An arginine stands out among the largely hydrophobic side chains that one helix contributes to the binding site of the target, a DUF4177 domain-containing protein from Bacteroidota. Neighbouring strands and a loop tryptophan complete the site.

Target sequence: MKEICIPISNLGDDEIADVIVTIGGKKMSYSFRVESFPWSINSEQSSTESDTLHATLEQITQLRDSLAHYDKGWELIQIFTPRAGATHIQVLYRKKNGH

Starting sequence of the 80-residue minibinder: QDYEFVKRVSLPIGGIIYYLYLYRPKNGKADNDELADILISLLLKAVKEGNAESFKELLDLFFEMLNNDLKIEVEEEPLQ

Nothing was measured in a laboratory: every structure was predicted, and each mutation's effect was judged by computation.

In the starting model, both binder helices lay against the target helix bearing Leu53, Leu57, Ile60 and that arginine, Arg64. Binder helix 2 also reached the target strand at Ile79. Each round made one mutation in the template, meaning the best design up to that point.

## Round 1: L59K

The L59K mutation, in binder helix 2, underperformed the starting design in silico. Leu59 had rested against target Ile60, whereas the lysine variant could not be placed on the target with confidence. Burying a charge beside a hydrocarbon side chain was the likely cost, and leucine was retained.

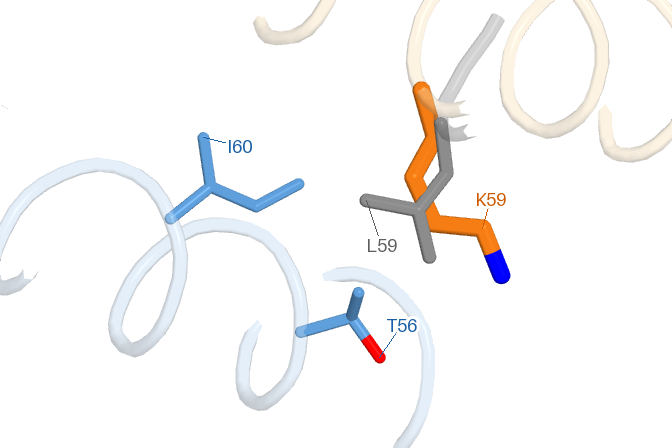
L59K beside target Thr56 and Ile60, with the old side chain in gray, the new one in orange and target residues in blue. In every panel, a dashed line is a polar contact in that particular model; only those that persist from model to model count as bonds in the text.

## Round 2: V47Y

With V47Y in helix 1, the design was less likely to bind, by the model. Val47 had nestled among target Leu53, His54 and Leu57. Tyrosine yielded no reliable arrangement of the complex, perhaps because its ring needed more room than the compact valine. The template was unchanged.

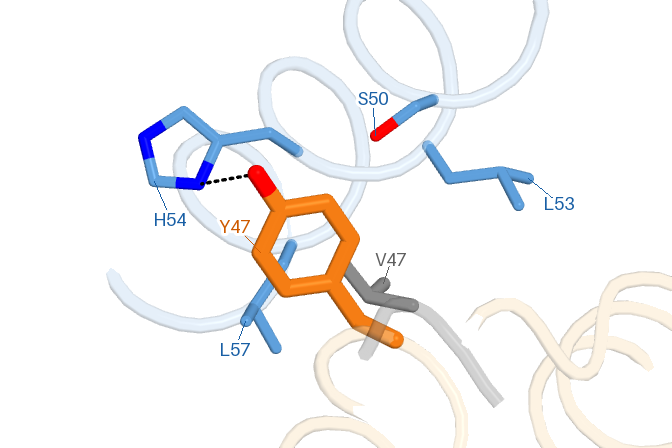
V47Y with target Ser50, Leu53, His54 and Leu57.

## Round 3: L44R

L44R, also in helix 1, outperformed the template by a wide margin in silico. Leucine and arginine both lay against target Leu57, so the contacts did not explain the gain. Arginine may have preserved the packing through its aliphatic stem while presenting a charged tip to solvent. This variant became the template.

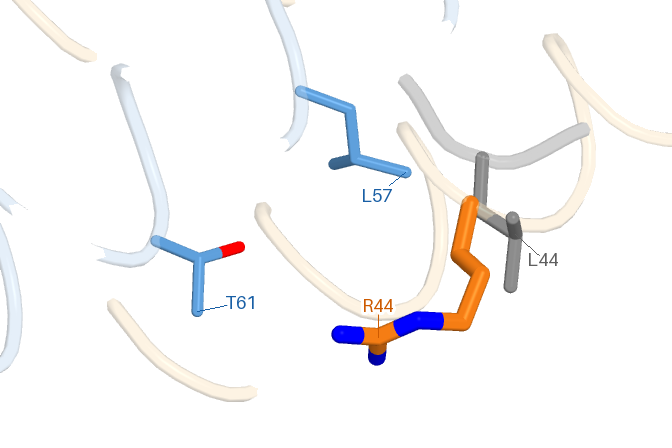
L44R next to target Leu57 and Thr61.

## Round 4: N67Q

The helix 2 mutation N67Q was expected to hurt binding. Asn67 had touched target Gln78 and formed a hydrogen bond to the backbone of target Ile79. Glutamine kept these interactions and added packing against Ile79. Elsewhere, binder Phe63 met target Trp39, while binder Ile40 parted from target Ile60. Accommodating the longer amide may have shifted the binder, and the mutation was dropped.

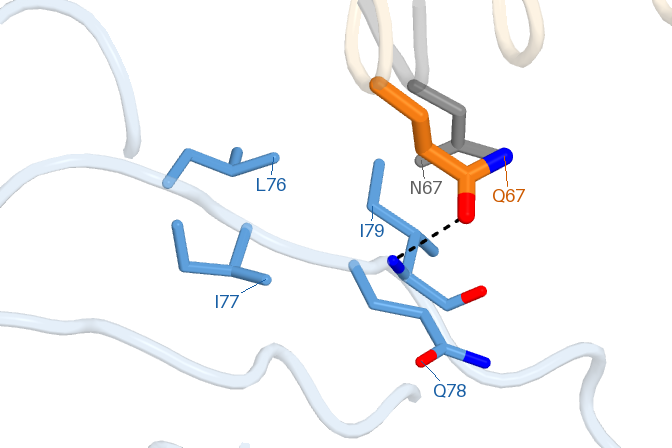
N67Q along target Leu76, Ile77, Gln78 and Ile79.

## Round 5: N67F

N67F underperformed the template in silico. The ring spread across target Ile79, Phe80, Thr81 and Pro82 but could not form the backbone hydrogen bond. Binder Lys29, in a loop, lost its salt bridge to target Glu75. Binder Phe63 exchanged target Ile60 for Trp39, and binder Leu43 gained contact with Ile60. The broader packing apparently did not repay the lost polar interactions, so Asn67 stayed.

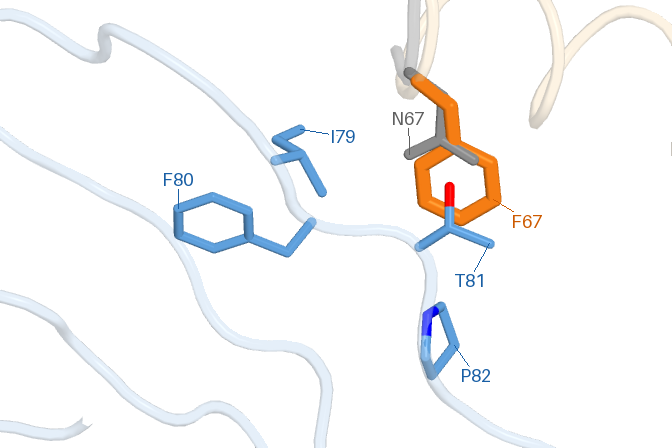
N67F with target Ile79, Phe80, Thr81 and Pro82, the old binder superimposed on the new pose.

## Round 6: A36M

A36M, in helix 1, performed about as well as the template in silico. Methionine leaned on target Arg64 as alanine had, while binder Phe63 lost touch with target Leu63. The position seemed to have room for a longer side chain without rewarding it, and alanine was kept.

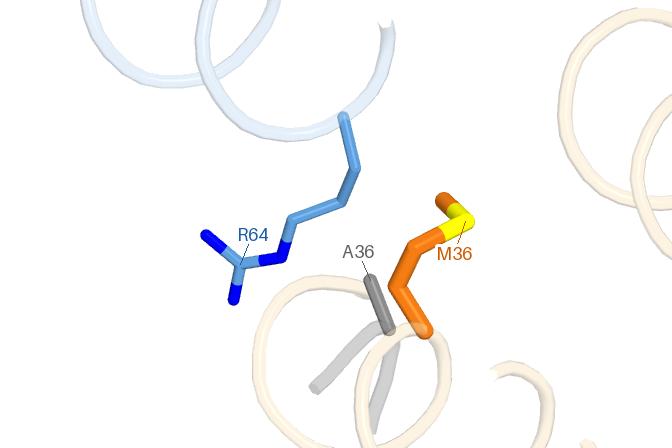
A36M beside target Arg64.

## Round 7: D37Q

By the model, D37Q in helix 1 made the design far less likely to bind. Asp37 had formed a salt bridge with target Arg64. Neutral glutamine merely rested against the arginine, and binder Ala36 lost its own contact with it. This suggested that pairing with the positive charge mattered much more than proximity alone. Aspartate remained in the template.

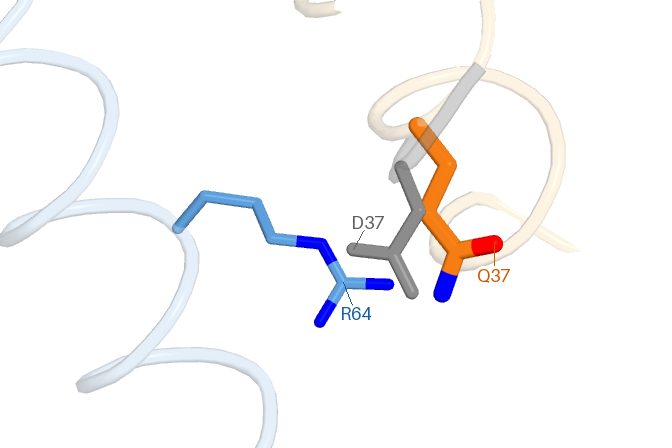
D37Q and target Arg64.

## Round 8: L59F

L59F was expected neither to help nor to hurt. Phenylalanine contacted target Thr56 and Ile60, just as leucine did in this template. Around Ile60, binder Leu43 came into contact and binder Phe63 withdrew. A larger nonpolar residue appeared acceptable where lysine had not been, but it was not carried forward.

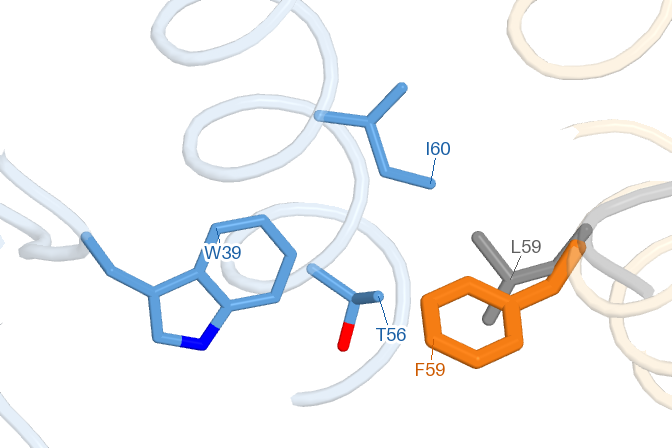
L59F among target Trp39, Thr56 and Ile60.

## Round 9: I40A

The helix 1 mutation I40A greatly underperformed in silico. Ile40 had spanned target Ile60 and Arg64, linking the hydrophobic patch to the salt bridge region. With alanine, the model found no dependable binding position. A methyl group probably left a cavity near the centre of the interface, and the template kept isoleucine.

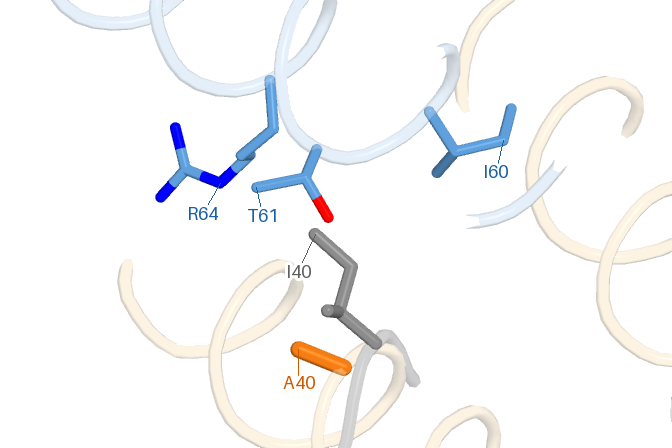
I40A superimposed on the earlier design's pose, with target Ile60, Thr61 and Arg64.

## Round 10: F55M

F55M, in helix 2, was expected to hurt binding severely. Phe55 had covered target Leu53, Thr56 and Leu57, and the placement of the binder became uncertain without it. Methionine is also hydrophobic, but its slim, flexible chain presumably could not replace the broad, rigid ring. The mutation was discarded.

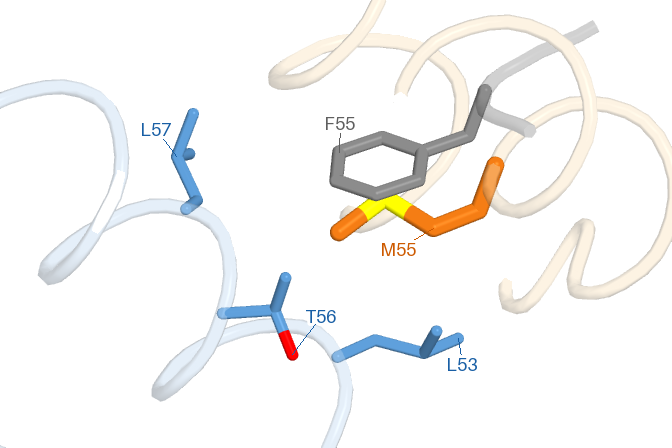
F55M with target Leu53, Thr56 and Leu57.

## Round 11: L43Y

Introducing L43Y into helix 1 left the design much less likely to bind, by the model. Leu43 had only grazed target Leu57 and Ile60, yet tyrosine gave no convincing complex. Those light contacts hardly accounted for so large an effect. The bulky, polar-tipped ring may have crowded the interface or disturbed the binder's own helices. Leucine stayed.

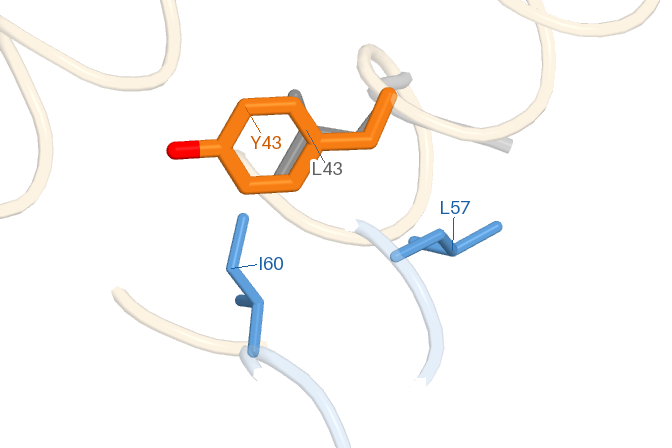
L43Y near target Leu57 and Ile60.

## Round 12: N67I

N67I underperformed the template heavily in silico. Isoleucine touched target Ile79 and Thr81, but the backbone hydrogen bond and the Gln78 contact were gone. So was the salt bridge from binder Lys29 to target Glu75. As with phenylalanine, nonpolar packing seemed a poor exchange, and branching close to the backbone may also have strained the helix. The template stood.

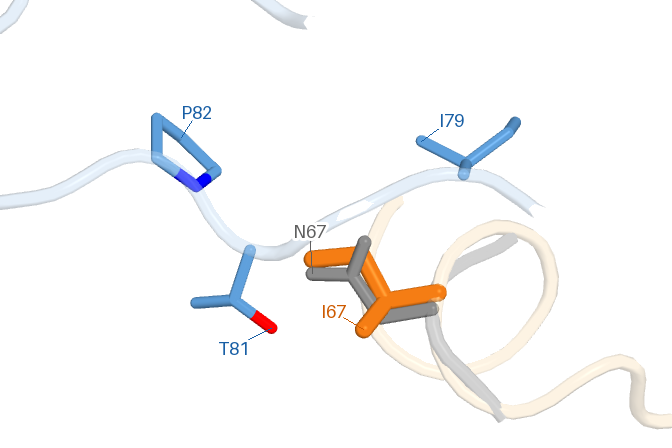
N67I with target Ile79, Thr81 and Pro82, the old binder overlaid on the new pose.

## Round 13: L35S

L35S, in helix 1, was expected to help binding. Neither leucine nor serine made a consistent contact with the target, so the interface offered no direct explanation. A small polar residue here may have influenced how the helix sat within the binder. The mutation joined L44R in the template.

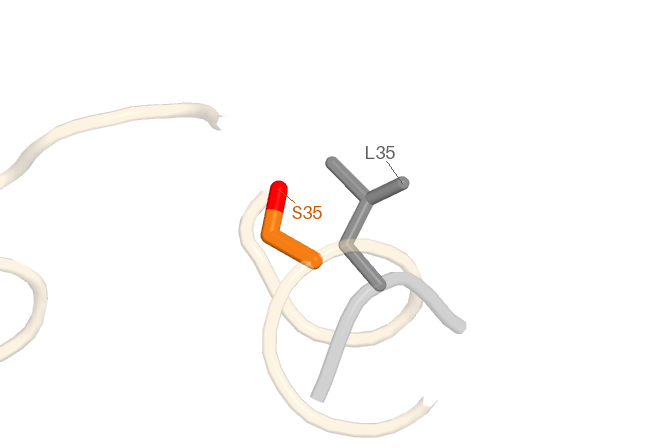
L35S, with no target residue close enough to be drawn.

## Round 14: N67Y

Against the updated template, N67Y was far less likely to bind, by the model. Asn67 had both packed against target Ile79 and hydrogen bonded to its backbone, whereas tyrosine only brushed it. Binder Ala52 also separated from target Leu53, and binder Phe63 from target Ile89. These losses suggested that much of helix 2 had been unsettled, and the variant was set aside.

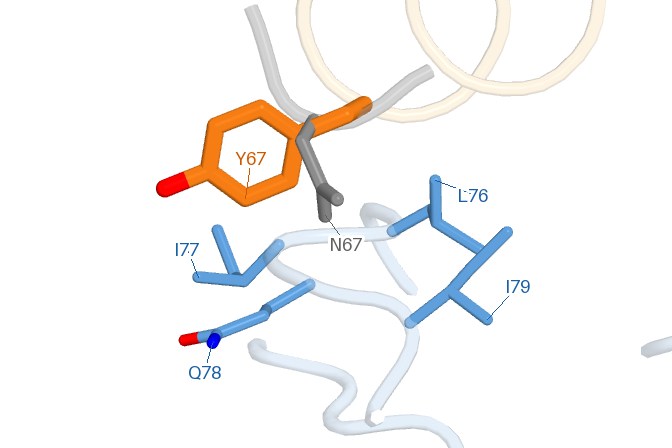
N67Y along target Leu76, Ile77, Gln78 and Ile79.

## Round 15: L59Y

In silico, L59Y underperformed by a large margin. Leu59 had sat against target Ile60, but the tyrosine variant could not be positioned reliably. Because phenylalanine had been tolerated on the previous template, ring size alone was an unlikely cause. The hydroxyl probably added unwelcome polarity or length in a hydrophobic space. Leucine was again retained.

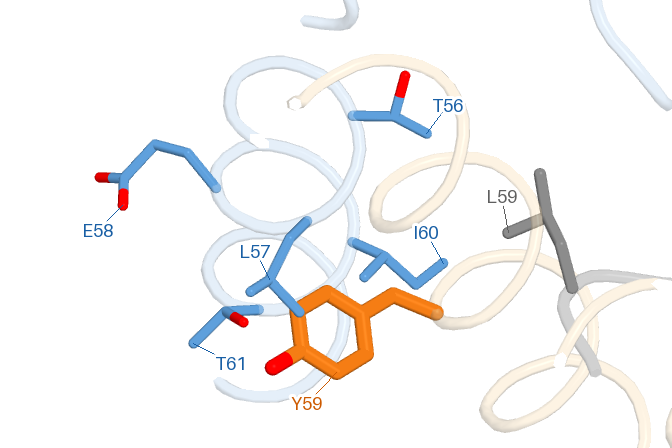
L59Y overlaid on the earlier design's pose, with target Thr56, Leu57, Glu58, Ile60 and Thr61.

## Round 16: N67M

N67M was expected to hurt binding. Methionine maintained contact with target Ile79 but gave up the hydrogen bond to its backbone. New packing between binder Leu66 and target Leu67 apparently did not compensate. The result fitted a preference for a short amide at this strand, and Asn67 was kept.

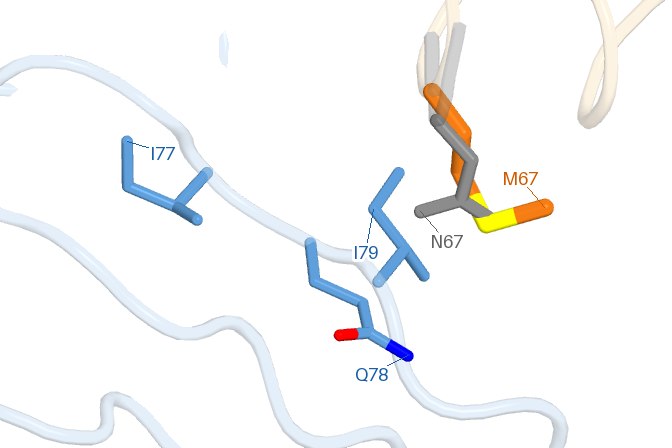
N67M beside target Ile77, Gln78 and Ile79.

## Round 17: L59F

L59F, now made in the template containing Ser35, came out roughly level with it in silico. Leucine had contacted target Ile60, and the ring extended this to Trp39 and Thr56. Binder Phe63 again lost contact with Ile60, so the two rings may simply have redistributed the packing. The mutation was not adopted.

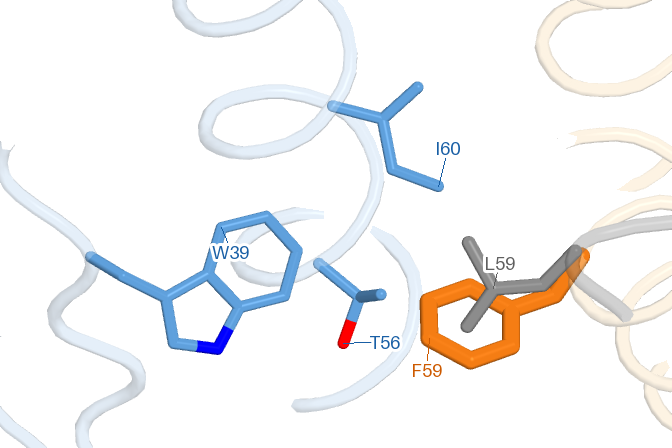
L59F with target Trp39, Thr56 and Ile60.

## The resulting design

The best design overall carried L44R and L35S, and it far outperformed the starting design in silico. Its interface was predicted with confidence.

Final sequence: QDYEFVKRVSLPIGGIIYYLYLYRPKNGKADNDESADILISLLRKAVKEGNAESFKELLDLFFEMLNNDLKIEVEEEPLQ

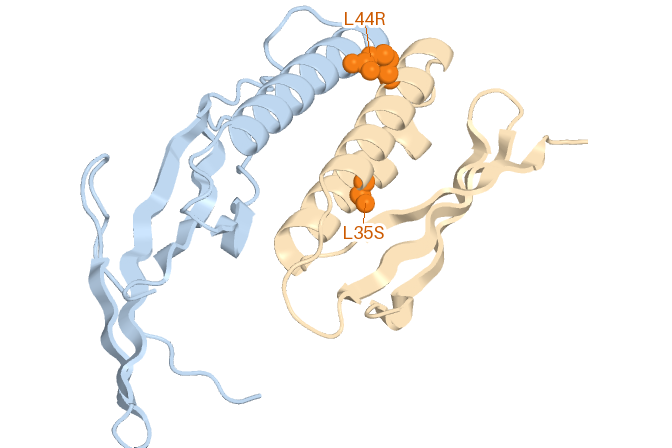
The final complex, with the target in pale blue, the binder in pale orange and the side chains changed by L35S and L44R as orange spheres.

## What the target favored

The predictions favored a closely fitted hydrophobic face against the target helix. On the binder, this meant a compact Val47 at target Leu53, His54 and Leu57, an aromatic Phe55 over target Leu53, Thr56 and Leu57, and Ile40 filling the space by target Ile60 and Arg64. Binder position 59 accepted leucine or phenylalanine. Binder Phe63 reached from the target helix to the strands, although it was never mutated.

Polar interactions flanked this face. The model preferred an acidic residue at binder position 37, paired with target Arg64, and asparagine at position 67, bonded to the backbone of target Ile79. Every replacement tried for that asparagine underperformed, including glutamine, which kept the bond. Binder Lys29 paired with target Glu75, but its contribution was not isolated. Arginine at binder position 44 and serine at 35 were both favored over leucine, for reasons the contacts did not reveal.

The predictions argued against lysine or tyrosine at binder position 59, tyrosine at 43 or 47, alanine at 40, methionine at 55, and removing the charge at 37. They also disfavored trading the backbone hydrogen bond at position 67 for more hydrophobic contact.